# Nanobody variants against UPF0235 protein DAMO_2978

Target, UPF0235 protein DAMO_2978: MILVRQEGAAASFRVRLQPKASREAIDGEVDGVLRLRVNAPPVEGQANDACLRLLAKTLDLPISRLGIVAGQQARVKTIRVTDASADLLRTALNNLLEHPHD

Starting nanobody: EVQLVESGGGLVQPGRSLTLSCAASGFTVRHNHMGWYRQAPGKQRELVAAIIFGLTIYADSVKGRFTISRDNAKNSIYLQMNSLRPEDTALYYCAAIRGIIGSNYWGQGTQVTVSS

Predicted complex (target, then binder):
């Protein structure tokens, strides 16, 4: 199950990013961490931007509500969603894992 | 200014289908959590189906029978209800589901009665 933490009015969770994938996708869960694949090369700004764009599309949010708050230069990144219930976000992310289509 | 208007309820026989509609005004459904709740007499209001972060969620009792959908151009959500059972009898509410900040916005409800 994806671990999601409530941080005031925001919620956060971790992703593990696989760059240079042939297909962008949500690729499962390991130890509470959501796995993502993106097309972008492993250049920090490009992979991070692709990560946020994939998440915004997947969660149907404006990209401005998403940010990387830790791990900008790492494959494991902490994502913050502003003005979000951790309980609702956790439910949505775990439903996504049960139905892994984009 | 926020309004949610449900329609499509009625009396139907068991095993039949209904489609509920909810038209929203005063906000857009595109980037908001939206859902259908129901309340049977003497029971608490319960979630039936929702679109949360663009993902669909269903109560176990309706999985495989009900489908929630969204039409952003019409600023509306729908609930397709198939294989209706007497226990689906309830007042159905459209809701804009608020996150951490507050209570939901509710419509007036539309009655669904499943009886022979």
């Amino acid at each position: 199950m994806i671990l999601v933490r409530q941080e005031g009015a925001a919620a956060s969770f971790r992703v593990r990013l696989q760059p240079k994938a042939s297909r962008e996708a949500i690729d499962g869960e390991v130890d509470g961490v959501l796995r993502l694949r993106v097309n972008a090369p492993p250049v920090e700004g490009q992979a991070n931007d692709a990560c946020l764009r994939l998440l915004a599309k997947t969660l149907d949010l404006p990209i401005s509500r998403l940010g990387i708050v830790a791990g900008q230069q790492a494959r494991v990144k902490t994502i913050r969603v502003t003005d979000a219930s951790a309980d609702l976000l956790r439910t949505a992310l775990n439903n996504l894992l049960e139905h892994p289509h984009d | 200014e926020v309004q949610l208007v449900e329609s499509g309820g009625g009396l139907v026989q068991p095993g039949r289908s209904l489609t509920l509609s909810c038209a929203a005004s005063g906000f857009t459904v595109r980037h908001n959590h939206m859902g259908w709740y129901r309340q049977a007499p003497g029971k608490q209001r319960e979630l039936v189906a929702a679109i949360i972060f663009g993902l669909t969620i269903y109560a176990d009792s309706v999985k495989g029978r009900f489908t929630i959908s969204r039409d952003n151009a019409k600023n509306s959500i729908y609930l397709q209800m198939n294989s209706l059972r007497p226990e689906d009898t309830a007042l159905y509410y459209c809701a804009a589901i608020r996150g951490i900040i507050g209570s939901n916005y509710w419509g007036q409800g539309t009655q669904v009665t499943v009886s022979s």

Every structure and outcome here was predicted, and none was measured.

## 1. I52→Y

The CDR2 mutation I52→Y left predicted binding about level with the parent (the best design so far, here the starting nanobody), and was not kept. I52 had rested against target L88. Tyrosine held that contact, hydrogen-bonded to the L88 backbone and reached target A92. The binder shifted, linking its R98 and G99 to target D83 but breaking the hydrogen bond from its H31 to the target D60 backbone. These gains and losses may have cancelled.

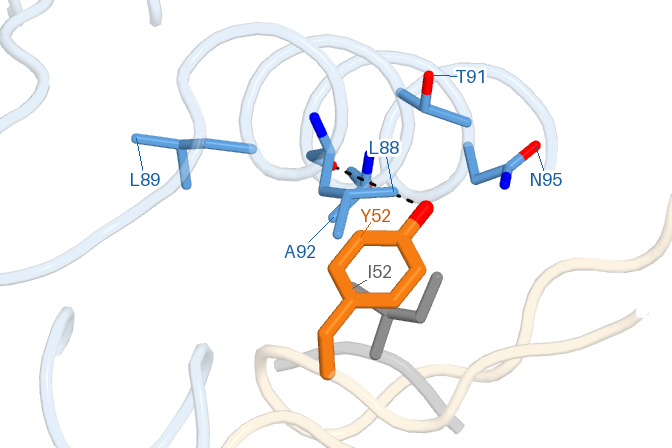
I52→Y near target L88 and A92, with the old side chain gray, the new one orange and target residues blue. These views use one predicted model apiece and draw its polar contacts as dashes; a bond that most other predictions lack is treated as absent in the text.

## 2. F53→Y

With F53→Y, the binder likely ranked alongside the parent, which stayed. In CDR2, F53 lay among target L59, L61, A84, L88, L89 and A92, a hydrophobic patch formed by two helices and their adjoining loops. Tyrosine retained all but A84, suggesting that its ring could do much the same job. Binder H31 again lost its bond to the target D60 backbone.

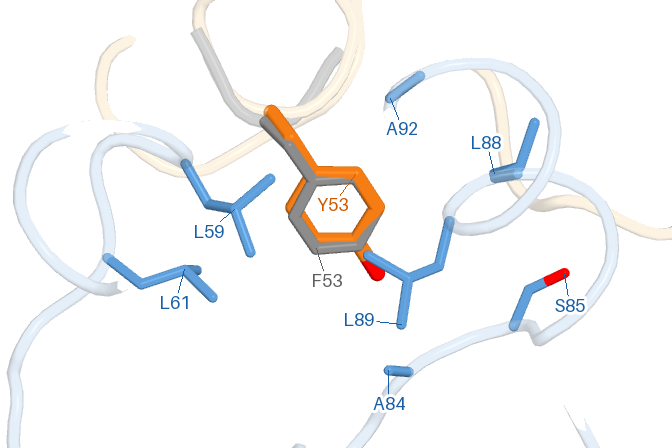
F53→Y among target L59, L61, L88, L89 and A92.

## 3. I57→E

The I57→E mutant seemed, in the prediction, to bind less strongly than the parent and was dropped. In CDR2, I57 had leaned on T91 and N95 of a target helix. The mutant could not be placed reliably, so the cause is uncertain, but a charged group may have been a poor substitute for nonpolar packing.

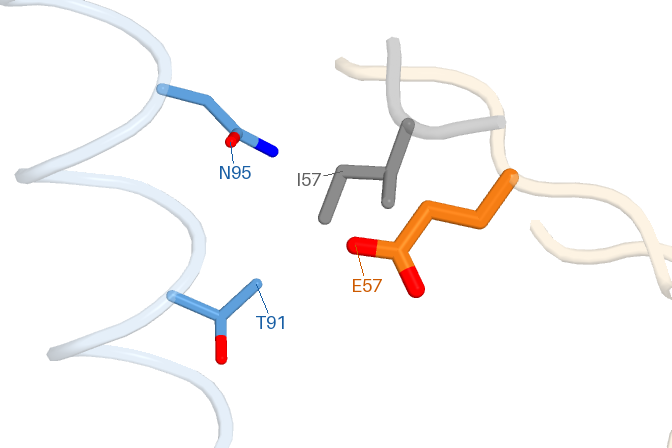
I57→E beside target T91 and N95.

## 4. G54→P

Swapped into the parent, G54→P severely impaired predicted binding and was rejected. This CDR2 glycine had only grazed target L59 and D60, and the mutant's binding geometry was unresolved. Proline restricts the backbone far more than glycine, so it may have distorted the turn carrying the binder's F53.

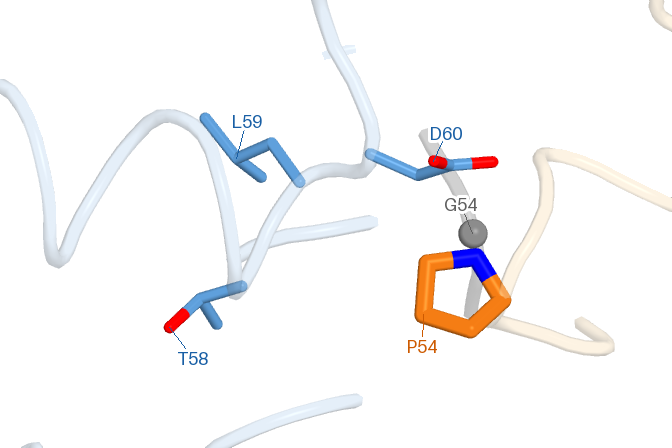
G54→P next to target T58, L59 and D60.

## 5. I97→D

Bearing I97→D, the binder was expected to bind with roughly unchanged strength, so the parent stood. I97, in CDR3, had brushed target L88, whereas aspartate found no lasting partner. Binder H31 added a hydrogen bond to target D60 and packing against D60 and L61, with no net benefit.

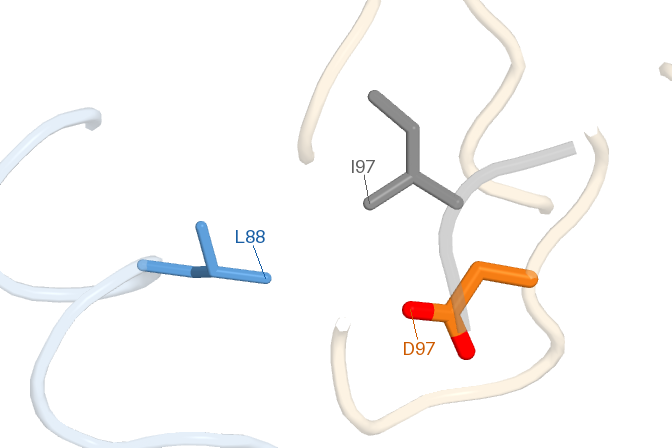
I97→D with target L88.

## 6. H33→M/G54→Y/G99→F

The predicted affinity of H33→M/G54→Y/G99→F came out behind the parent's, and the set was discarded. All three binder residues had been marginal contacts: H33 with target L88, G54 with L59 and D60, and G99 with S85 and L88. No dependable model of the complex emerged. Replacing glycines with aromatic residues may have crowded the interface, but no single mutation could be blamed.

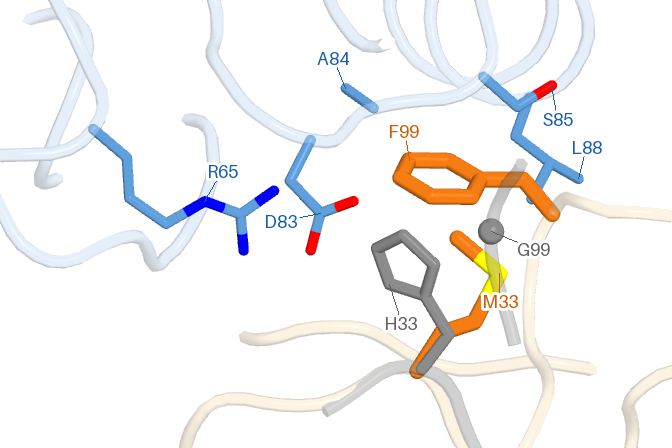
G99→F and H33→M near target D83, S85 and L88, with the mutant laid onto the parent's pose.

## 7. I101→G

The CDR3 mutation I101→G strengthened predicted binding, and this mutant became the parent. Neither residue touched the target consistently. Binder H31 gained a hydrogen bond to target D60 and packing against D60 and L61, but the same gains had not helped mutant 5, so the contacts did not explain the result. Glycine may have let CDR3 settle into a more favorable shape.

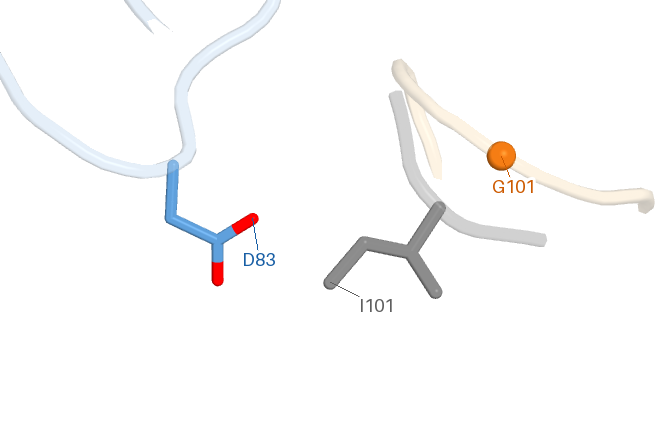
I101→G with target D83.

## 8. H31→V/F53→V/I97→F

With H31→V/F53→V/I97→F, the binder was predicted to rank far below the parent, and the set was dropped. In the parent, H31 of CDR1 had engaged the target's D60–P62 loop, F53 had covered the hydrophobic patch, and I97 had skimmed target L88. The mutant's placement was uncertain. Valine offers neither histidine's side-chain hydrogen bonds nor phenylalanine's reach, which could explain the loss, although the mutations were not separated.

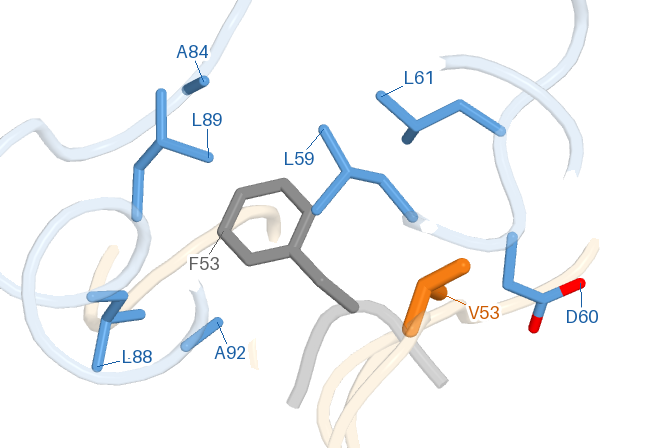
F53→V among target L59, L61, L88 and L89, with the mutant superimposed on the parent's pose.

## 9. F53→W/I57→V/I100→T

As modelled, the F53→W/I57→V/I100→T mutant appeared to bind far less strongly than the parent, which remained. Besides F53 on the hydrophobic patch, the parent had I57 lightly touching target T91 and N95, and I100 against target A84 and S85. The new contacts could not be assigned with confidence. Tryptophan may have been too large, though trimming either isoleucine could also have cost packing.

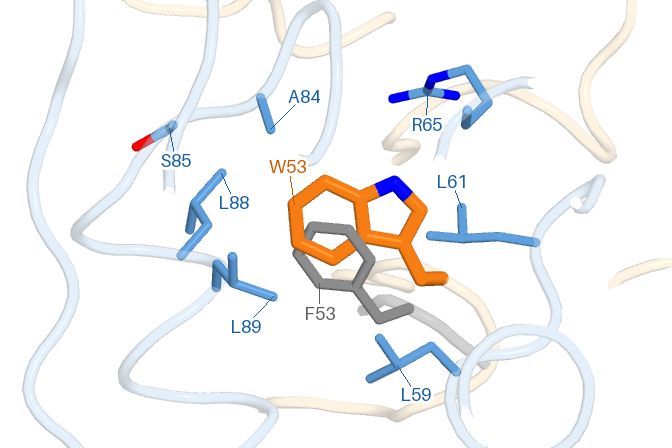
F53→W near target L59, L61, A84, L88 and L89.

## 10. L55→I

Introduced into the parent, L55→I greatly boosted predicted binding and was carried forward with G101. Both residues at this CDR2 position lay against target A92 and L96. Elsewhere, binder R30 formed a salt bridge with target D60 and binder I97 packed against target L88, while binder H31 lost its hold on D60. Isoleucine branches closer to the backbone than leucine and may have fitted the helix surface better, though its unchanged partners did not account for so large a gain.

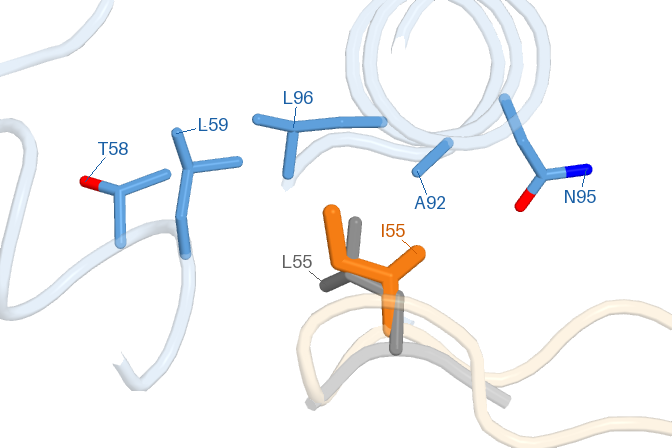
L55→I beside target A92, N95 and L96.

## 11. F53→Y/I57→L/G99→M

Bearing F53→Y/I57→L/G99→M, the binder was computed to bind far less strongly, and the parent was retained. Y53 lost target A84, and L57 kept target N95 but lost T91. M99 added packing against target A84, S85 and L88, while binder H33 and I97 came away from L88 and the R30 salt bridge broke. New contacts from binder H31 to target P62 and binder I55 to target N95 did not compensate. Since F53→Y alone had been neutral in an earlier parent, the other mutations or the combination were the likelier cause.

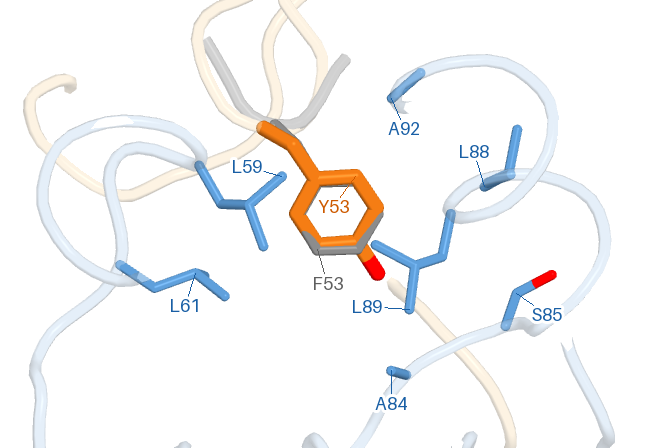
F53→Y with target L59, L61, A84, L88 and A92.

## 12. G99→R

The modelled affinity of G99→R came out about even with the parent's, and glycine stayed. Arginine, like glycine, made only glancing contact with target L88. This CDR3 position apparently had room for a long side chain that stayed largely clear of the target.

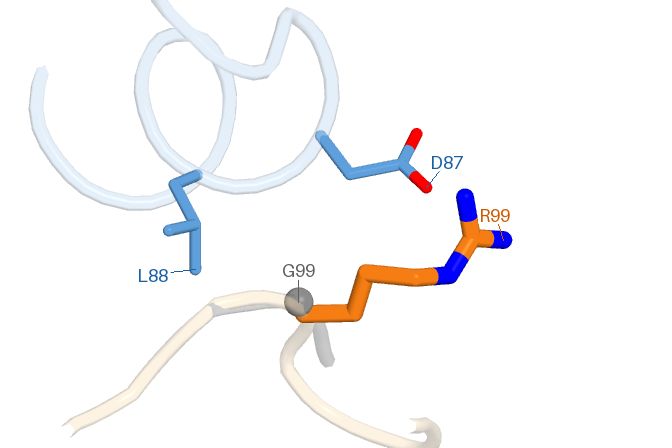
G99→R near target D87 and L88.

## 13. F53→Y/I55→V/G99→L

The CDR2 and CDR3 mutations F53→Y/I55→V/G99→L sharply weakened predicted binding and were not kept. Y53 exchanged packing against target A84 for a hydrogen bond to the target S85 backbone. V55 still met target A92 and L96 and added N95. L99 just reached target D87, and binder I97 lost its packing against target L88. These modest changes did not clearly explain the drop, although mutant 11 had also paired Y53 with a hydrophobic residue 99 and lost that I97 contact.

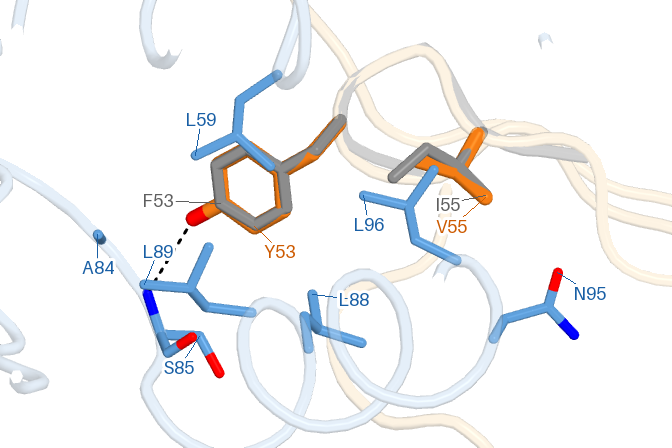
F53→Y and I55→V among target L59, S85, L88, N95 and L96.

## 14. F53→L

With F53→L, the binder was predicted to fall far below the parent, so F53 stayed. Its ring had spanned target L59, L61, A84, L88, L89 and A92, while the leucine mutant gave no trustworthy arrangement on the target. Together with the tolerance for tyrosine alone, this suggested that the patch called for a flat aromatic ring, and that hydrophobicity was not enough.

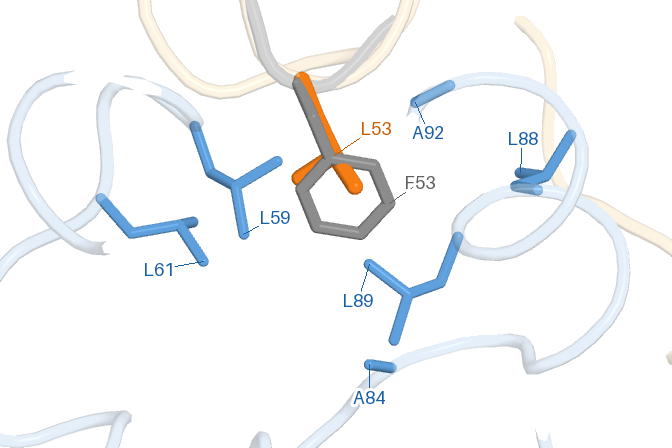
F53→L amid target L59, L61, A84, L88, L89 and A92.

## 15. R30→E/G99→N/I100→R

The R30→E/G99→N/I100→R mutant seemed, by prediction, to bind more strongly than the parent and replaced it. Where G99 had only skirted target L88, N99 packed against and hydrogen-bonded to target D83, and made a backbone-to-backbone bond with target S85. Residue 100 moved from target D87 and L88 to A9 and D83. E30 gave up the salt bridge to target D60, but binder H31 regained its bonds and packing there. Binder H33 lost its packing against target L88. Polar CDR3 residues plausibly suited the target's D83–S85 loop, though no mutation could be credited alone.

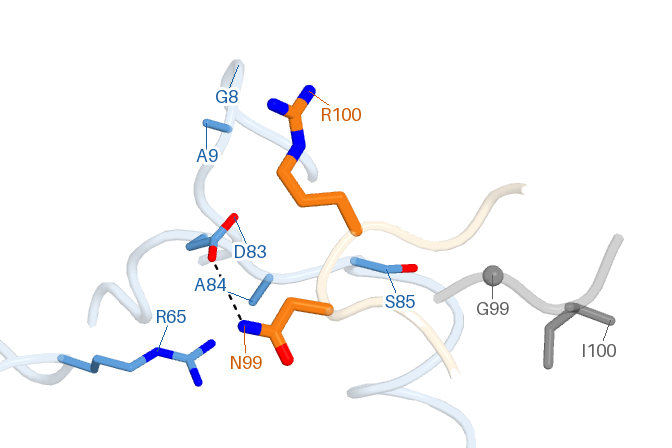
I100→R and G99→N near target A9, D83 and S85, with the old binder laid onto the new pose.

## 16. R100→S

Placed in the parent, R100→S did not appreciably alter predicted binding and was not adopted. Serine gave up arginine's packing against target A9 and D83 and made only faint contact with S85. Binder H31 also stopped packing against target D60. Arginine's own contacts therefore appeared dispensable.

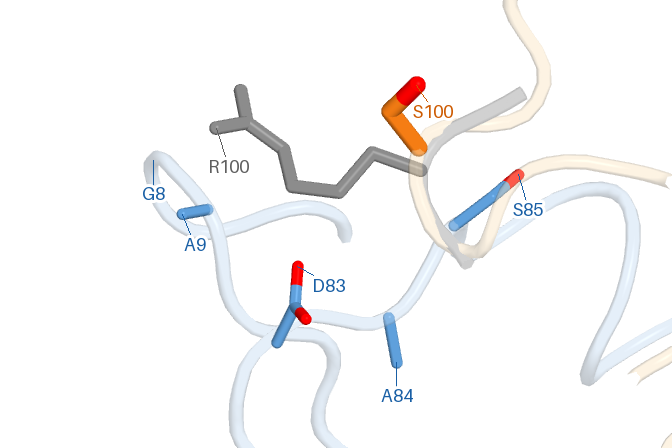
R100→S beside target A9, D83 and S85.

## 17. H31→Y

Bearing H31→Y, the binder was expected to bind about as strongly as the parent, and histidine stayed. H31 had hydrogen-bonded to target D60 and packed against D60 and P62. Tyrosine lost those bonds but lay along target D60, L61 and P62, so broader packing may have made up the difference.

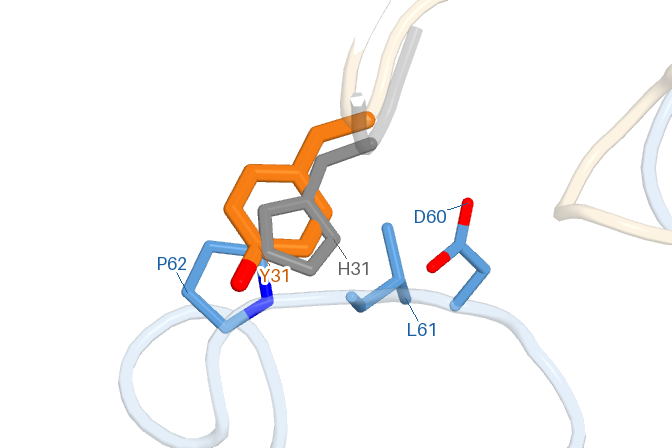
H31→Y against target D60, L61 and P62.

## The best design and what the predictions favor

Mutant 15 was the best overall, carrying R30→E/L55→I/G99→N/I100→R/I101→G. Its predicted binding ranked far above that of the starting nanobody, and its interface was modelled with confidence.

Final nanobody: EVQLVESGGGLVQPGRSLTLSCAASGFTVEHNHMGWYRQAPGKQRELVAAIIFGITIYADSVKGRFTISRDNAKNSIYLQMNSLRPEDTALYYCAAIRNRGGSNYWGQGTQVTVSS

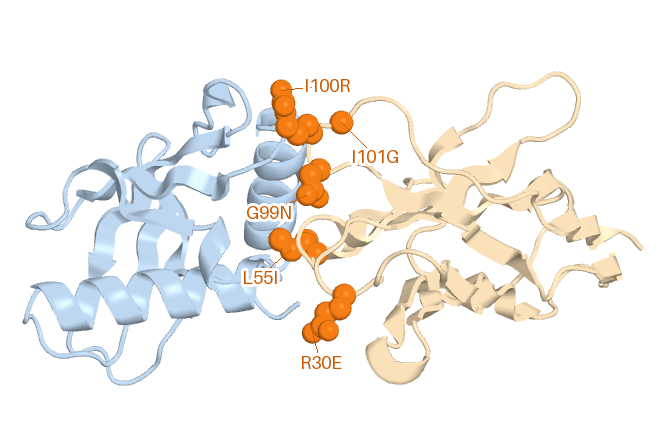
The whole final complex, with the target pale blue, the binder pale orange and side chains that differ from the start as orange spheres.

The predictions favored a hydrophobic CDR2 on the target's leucine-rich helical surface. At its center was binder F53, where tyrosine alone was tolerated. Isoleucine was much preferred to leucine at binder position 55, against target A92 and L96. Binder I52 and I57 extended this surface onto target L88 and N95, and position 52 also accepted tyrosine.

Around that core, the favored design met the target's acidic loop residues with polar groups: binder H31 and framework R70 at target D60, and binder N99 at target D83 and the nearby S85 backbone. Binder position 31 also accepted tyrosine and position 100 serine, while glycine was preferred to isoleucine at 101.

The predictions argued against leucine at binder position 53, proline in place of G54 and glutamate at 57. Valine or tryptophan at 53 and large hydrophobic residues at 99 also merit caution, although they were tested only alongside other mutations.